# Side-chain replacements in a minibinder for the molybdopterin synthase sulfur carrier subunit

The target, molybdopterin synthase sulfur carrier subunit: MQVTVLYFGVLKDMVGHRSSEMDLPEGLSVAGLVERHAAQLGSSGEFWDSIAVAVNQQYAKAEDVLHDGDEIALLPPVSGGLR

The starting binder, 94 residues long: SEKERIGNEIIKYLLQFERRFGNVNKDKKKKLQDFVKRLKEKGHDKKQVDALQKELDEVPDGEEVKPETIVNFLLHLDPKSAAEEFEEFKKALQ

Computed backbone of the complex, before any changes:
Amino acid sequence: MQVTVLYFGVLKDMVGHRSSEMDLPEGLSVAGLVERHAAQLGSSGEFWDSIAVAVNQQYAKAEDVLHDGDEIALLPPVSGGLR
Amino acid sequence: SEKERIGNEIIKYLLQFERRFGNVNKDKKKKLQDFVKRLKEKGHDKKQVDALQKELDEVPDGEEVKPETIVNFLLHLDPKSAAEEFEEFKKALQ
């Protein structure tokens, strides 16, 4: 499945752009998407646990399943809560 | 649920902000600083509130204030607190 990921705040700086189109396994969860970014980009588990996620402009939960054509926004925590 | 409903309103506001309000001028920066100061006075988590304050203080005058971290903070509050603080946040940006 193909989705669009939008990056905000420090995530824009870490990734180097505002958005990405990604090919993901069918049935991947919000948590699975975050884990993929954590594996690729590094940083602490606390940072990634604190990311707020929206799917199609709606607040999403870790267990929510992603679908083809979804737009996912990743919102970083406050910097003082990092590392 | 109530948390989802409030969270959706906050997300929609952020996305409209990114498209409509590219820069926050000097007066809005101070209003957001005052908003964060009130969070501290109300007893919200000191570490998070101090970090929000530091981020705002470090933005040069005339530069854009990006509210993403404040929005993330609001999204992690209990629904009643989130609703109350979101209304104050919107007032700060008017």
């Amino acid at each position: 499945m193909q989705v669009t990921v939008l990056y905000f705040g420090v995530l824009k700086d870490m990734v180097g752009h505002r958005s990405s189109e990604m090919d993901l396994p069918e049935g991947l969860s919000v948590a699975g998407l975050v884990e993929r970014h954590a594996a690729q980009l590094g940083s602490s588990g606390e940072f990634w646990d604190s990311i707020a996620v929206a799917v199609n402009q709606q607040y999403a939960k870790a267990e929510d399943v992603l679908h083809d054509g979804d737009e996912i926004a990743l919102l970083p925590p406050v910097s003082g809560g990092l590392r | 649920s109530e948390k989802e409903r409030i969270g959706n309103e906050i997300i929609k506001y952020l996305l409209q902000f990114e498209r409509r309000f590219g820069n926050v001028n000097k007066d809005k920066k101070k209003k957001l600083q005052d908003f964060v100061k009130r969070l501290k006075e109300k007893g919200h988590d000191k570490k998070q509130v101090d970090a929000l304050q530091k981020e705002l203080d470090e933005v040069p005058d005339g530069e854009e204030v990006k509210p993403e971290t404040i929005v993330n903070f609001l999204l992690h509050l209990d629904p009643k607190s989130a609703a109350e603080e979101f209304e104050e946040f919107k007032k700060a940006l008017q």

The site combines target strand residues, including Phe8, Ala54 and Leu75, with neighboring loops. Binder helix 1 lies along the loop carrying Gln57, Gln58, Tyr59 and Lys61, while helices 3 and 4 meet the target's tail, from Pro76 to Gly80. Both chains have a Leu75, so watch which is meant.

All structures and binding outcomes here are computed predictions, not measurements. Each design is compared with its parent, the best design so far.

## 1. G7W and H76K

Together, G7W and H76K in the binding region are predicted to disfavor binding. In the parent, binder Gly7 grazes target Tyr59, and binder His76 sits at the edge of target Ser50 and Ala52. The variant cannot be placed reliably on the target, so its contacts are unknown, and neither replacement can be singled out.

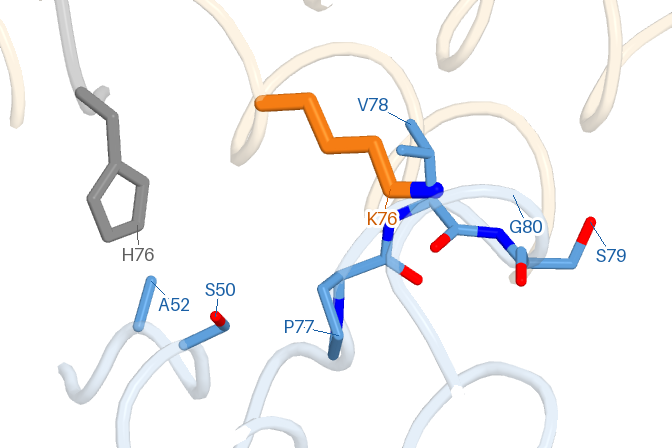
H76K overlaid on the parent's pose near target Ser50, Ala52 and Pro77 to Gly80, with the old side chain gray, the new one orange and target residues blue. The close-ups each come from a single predicted structure, whose polar contacts are dashed; the text follows the consensus of the predictions, so the two can differ.

## 2. K3I and L75G

The binder is changed by K3I and L75G, and the predicted result is impaired binding. Binder Lys3 only brushes target Tyr59, whereas binder Leu75 rests against it. Glycine leaves no side chain to cover that ring, a plausible cost, although this double replacement yields no dependable structure to check.

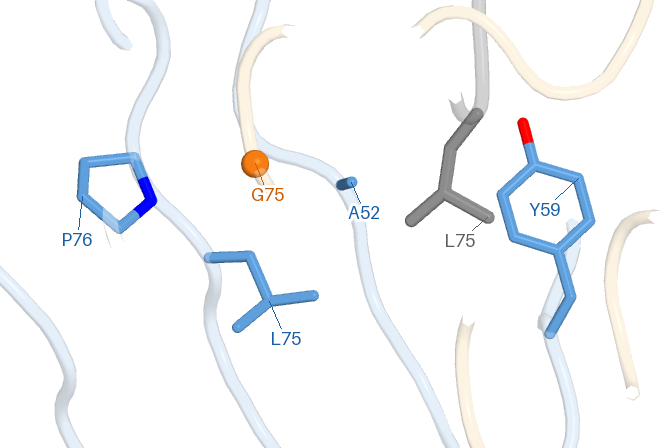
L75G overlaid on the parent's pose, with target Ala52, Tyr59, Leu75 and Pro76.

## 3. H76E

If H76E is applied to the binder, binding is expected to go down. Binder His76 makes only marginal contact with target Ser50 and Ala52, and the glutamate variant's placement is uncertain. The position matters, but these contacts do not explain why.

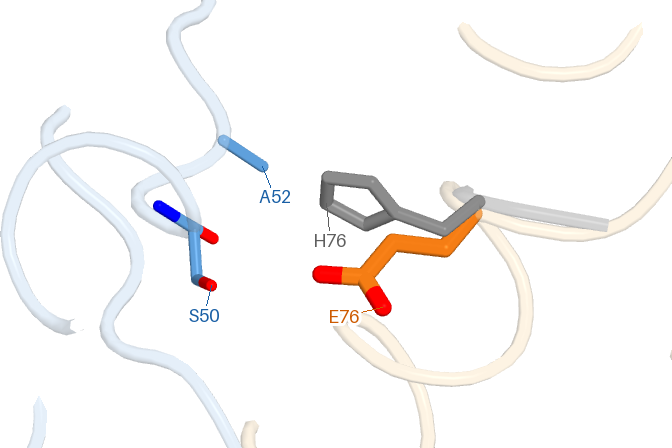
H76E overlaid on the parent's pose beside target Ser50 and Ala52.

## 4. E68S and T69F

The design with E68S and T69F is predicted to be strongly affinity-enhancing. Binder Ser68 keeps glutamate's contact with target Phe8 and adds a hydrogen bond to the backbone of target Gly9. Binder Phe69 meets target Val78 as threonine does, but offers more nonpolar surface.

Elsewhere, binder Glu55 gains contact with target Val78, and binder Lys66 settles against target Gly9, no longer close to the like charge of target Lys12. Binder Glu4 loses its packing against target Lys61, and binder Asn72 its hydrogen bond to target Pro76. Either replacement could drive the gain, and both are carried forward.

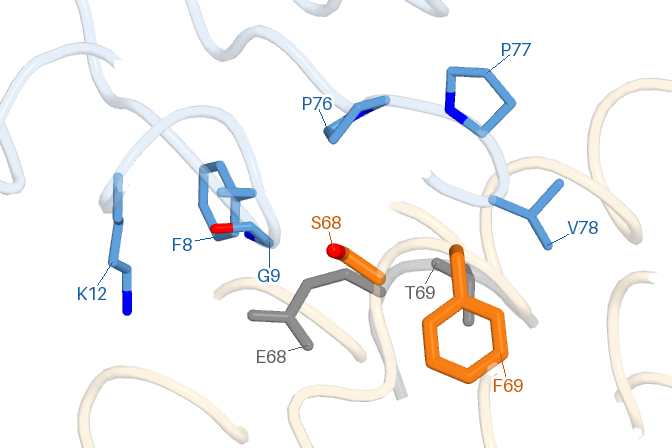
E68S and T69F with target Phe8, Gly9, Lys12 and Pro76 to Val78.

## 5. L14M and S68F

The variant with L14M and S68F shows greatly reduced predicted binding. In the parent, binder Leu14 lies against target Phe8 and Leu75, while binder Ser68 bonds to target Gly9. Phenylalanine lacks serine's hydroxyl and may crowd this spot, but with two changes and no reliable pose, that remains an inference.

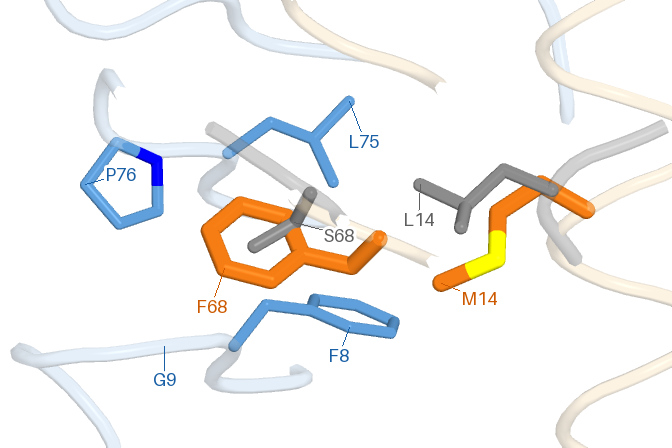
S68F and L14M with target Phe8, Gly9, Leu75 and Pro76.

## 6. I11A and E18K

Once I11A and E18K are introduced, the modelled interaction weakens sharply. The parent's Ile11 spans target Ala54, Gln57 and Tyr59, and its Glu18 touches target Phe8. Alanine would fill less of that space, while lysine reverses a charge. Either could hurt, and no convincing complex emerges.

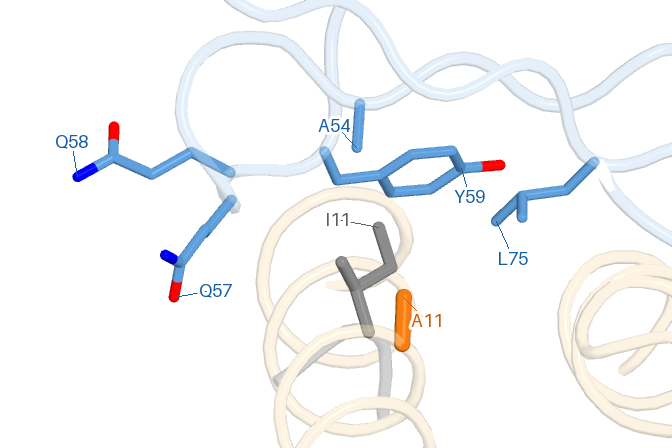
I11A overlaid on the parent's pose among target Ala54, Gln57, Gln58, Tyr59 and Leu75.

## 7. G7Q

G7Q within the binding region is predicted to disfavor binding. Binder Gln7 leans on target Tyr59, which glycine hardly reaches. However, binder Leu14 loses target Phe8 and Leu75, and binder Lys66 loses target Gly9. The local gain seems to cost more valuable packing elsewhere, so the parent stays.

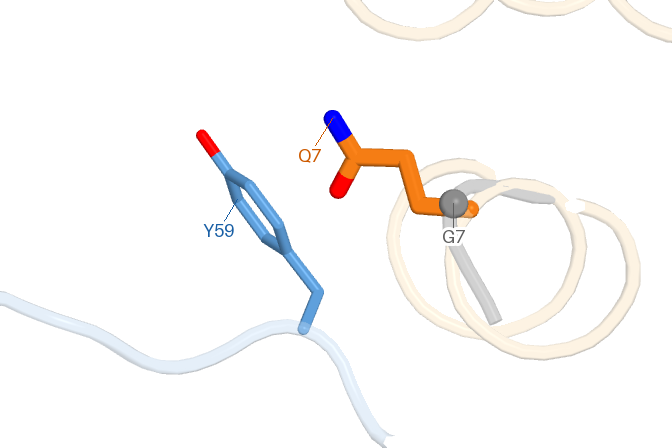
G7Q beside target Tyr59.

## 8. I11V and L75T

The binder is changed by I11V and L75T, and a large predicted impairment follows. The parent's Ile11 and Leu75 both contact target Tyr59, with Ile11 also covering target Ala54 and Gln57. Both replacements shrink the nonpolar surface and may leave this patch underpacked, though the variant has no trustworthy pose.

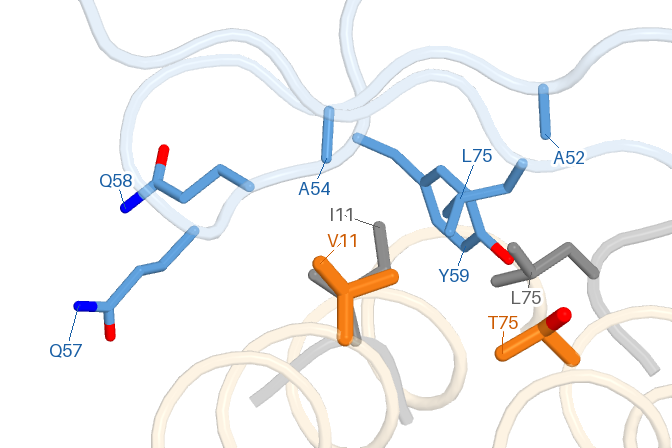
I11V and L75T with target Ala52, Ala54, Gln57 to Tyr59 and Leu75.

## 9. H76S

If H76S is applied, binding is expected to drop steeply. Binder His76 only skims target Ser50, yet with serine there the binder finds no well-defined placement. The contacts do not account for this loss: a residue can look peripheral and still be hard to replace.

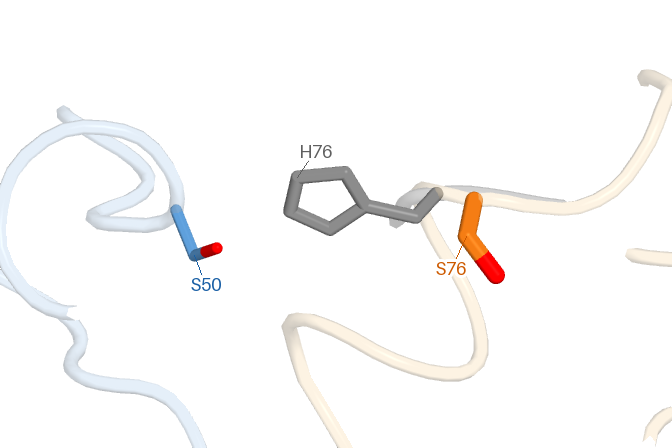
H76S overlaid on the parent's pose beside target Ser50.

## 10. K66D

Variant K66D is computed to be strongly affinity-enhancing. In the binder loop before helix 4, Lys66 simply rests against target Gly9. Asp66 keeps that contact, hydrogen-bonds to the same glycine's backbone and forms a salt bridge with target Lys12. A short acidic side chain appears to suit both partners. This single replacement accounts for the gain and joins the parent.

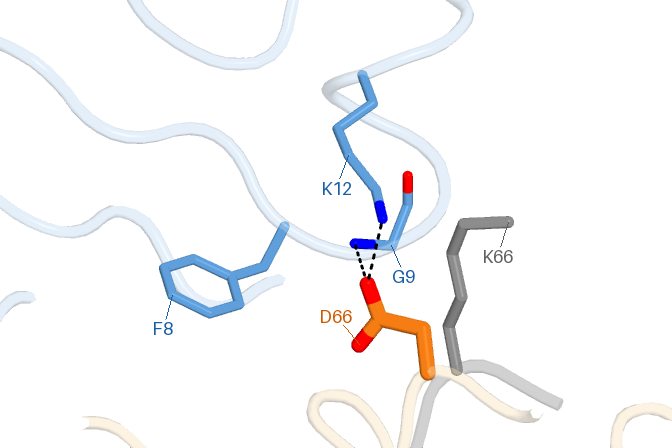
K66D with target Phe8, Gly9 and Lys12.

## 11. L15I and F69V

The variant with L15I and F69V shows much lower predicted binding. Binder residue 15 keeps target Gln57 but trades target Phe8 for Ala73, and the smaller Val69 still meets target Val78. Binder Glu55 loses its hold on target Ser79, and the binder's Leu75 backbone loses a hydrogen bond to target Tyr59. New polar contacts, including a salt bridge from binder Arg19 to target Glu71, apparently do not compensate.

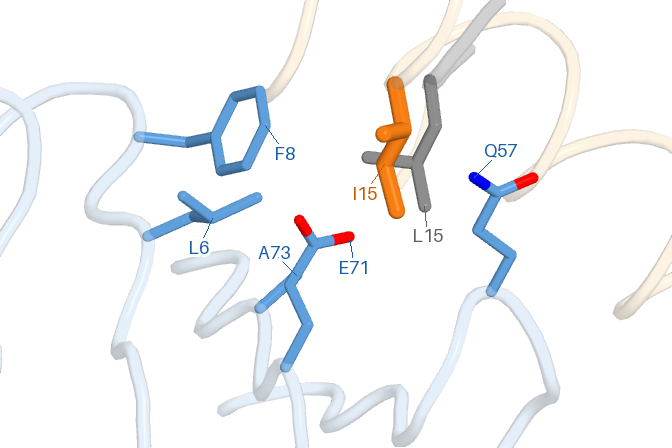
L15I with target Leu6, Phe8, Gln57, Glu71 and Ala73.

## 12. G7Q and L14F

Once G7Q and L14F are introduced, the modelled interaction strengthens. Binder Gln7 again reaches target Tyr59, and Phe14 retains leucine's contacts with target Phe8 and Leu75. Binder Ile11, Leu15 and Val71 gain contact with target Gln58, Ala73 and Leu75, respectively, although packing at target Ser79 and a hydrogen bond to target Tyr59 are lost.

The larger ring may preserve the packing that G7Q alone disrupts in design 7. The parents differ, however, and L14F is never tried alone, so the credit belongs to the pair. Both are carried forward.

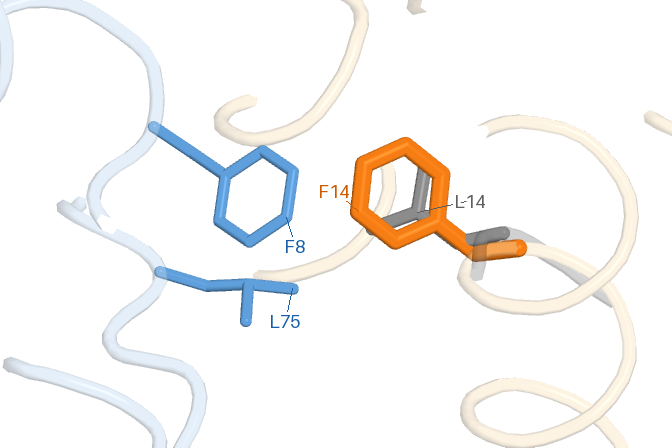
L14F with target Phe8 and Leu75.

## 13. F69M and L75W

F69M and L75W in the binding region are predicted to disfavor binding strongly. Binder Met69 keeps contact with target Val78, and Trp75 reaches target Ala52 as well as Tyr59. Despite other new contacts, binder Ile11 loses target Gln57 and Tyr59, and binder Glu55 loses its bond to the backbone of target Ser79. Bulky tryptophan may disturb the fit, though methionine could contribute.

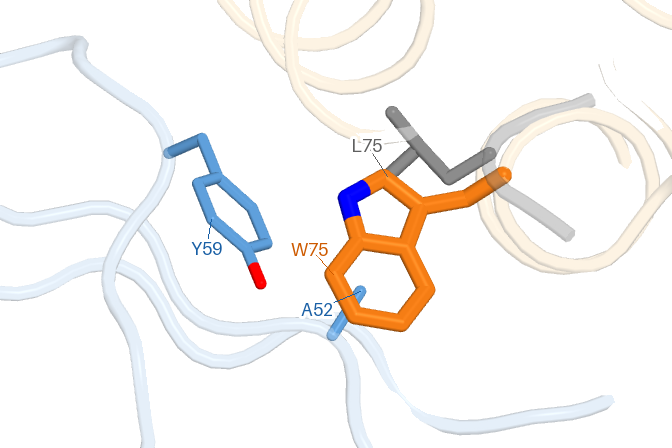
L75W with target Ala52 and Tyr59.

## 14. Q16M and S68Q

The binder is changed by Q16M and S68Q, and predicted binding is severely impaired. Binder Gln16 grazes target Gln57, whereas Met16 has no consistent partner. Binder Gln68 keeps target Phe8, adds target Leu75 and Pro76, and bonds to that proline's backbone. Meanwhile, contacts with target Gln58, Ala73 and the Ser79 backbone are lost, suggesting that the longer side chain may shift the binder.

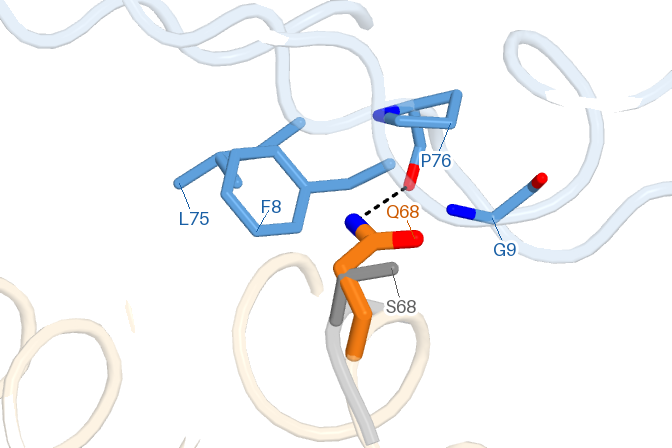
S68Q with target Phe8, Gly9, Leu75 and Pro76.

## 15. R19M and L75R

If R19M and L75R are applied, binding is expected to fall sharply. Binder Met19 cannot form the salt bridge that the parent's Arg19 makes with target Glu71. Binder Arg75 still meets target Tyr59, but brings charge where leucine is nonpolar. Binder Glu4 also loses its salt bridge to target Lys61, and binder Ile11 loses target Ala54 and Gln57. Both charge pairing and packing probably contribute.

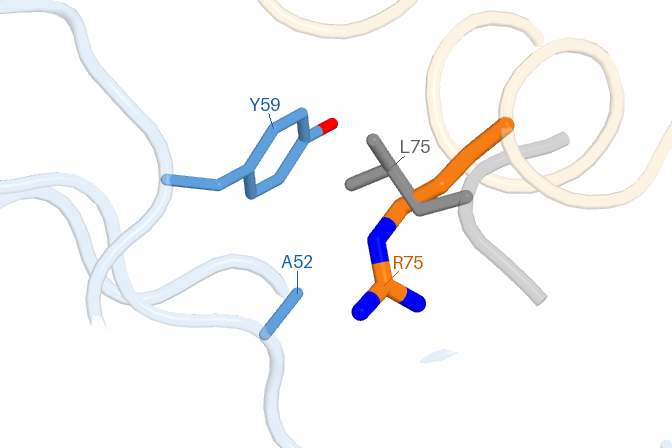
L75R with target Ala52 and Tyr59.

## 16. I11G and D66E

The design with I11G and D66E is predicted to be strongly affinity-lowering. Binder Gly11 gives up isoleucine's contacts with target Ala54, Gln57, Gln58 and Tyr59. Binder Glu66 still bonds to target Gly9 and now touches target Phe8, but loses the salt bridge to target Lys12 despite keeping its charge. Either loss could explain the decline.

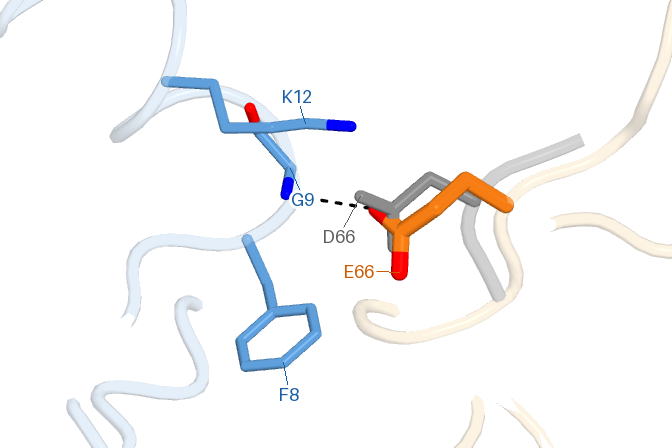
D66E with target Phe8, Gly9 and Lys12.

## What this target wants from a binder

Design 12 ranks best, carrying G7Q, L14F, K66D, E68S and T69F. Its interface is modelled with confidence, and its predicted binding is far better than that of the starting binder.

Its sequence: SEKERIQNEIIKYFLQFERRFGNVNKDKKKKLQDFVKRLKEKGHDKKQVDALQKELDEVPDGEEVDPSFIVNFLLHLDPKSAAEEFEEFKKALQ

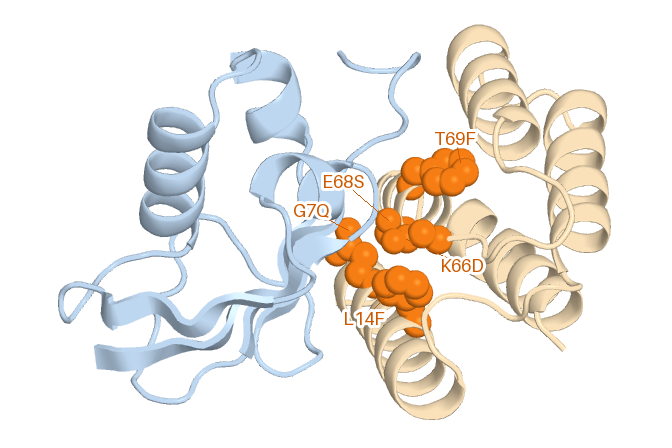
The whole final complex, with the target pale blue, the binder pale orange and side chains that differ from the start as orange spheres.

The predictions favor a closely fitted nonpolar center: binder Ile11 and Leu75 around target Tyr59, Phe14 and Leu15 against target Phe8, and Phe69 on target Val78. Binder Gln7 is favored only in the design that also brings Phe14. Much of this evidence comes from paired replacements, so individual contributions remain uncertain.

Near target Gly9, the predictions favor short polar side chains, with serine at binder position 68 and, most clearly, aspartate at 66 pairing with target Lys12. The best model also has salt bridges from binder Glu4, Glu18 and Arg19 to target Lys61, Arg18 and Glu71, respectively, and hydrogen bonds from binder Glu55 and Asn72 along the target's C-terminal stretch.

On the binder, the predictions argue against shrinking Ile11, enlarging Ser68, exchanging Leu75 for a small, bulky or charged residue, or replacing His76 merely because it makes little contact. An added contact appears worthwhile only when the central packing survives it.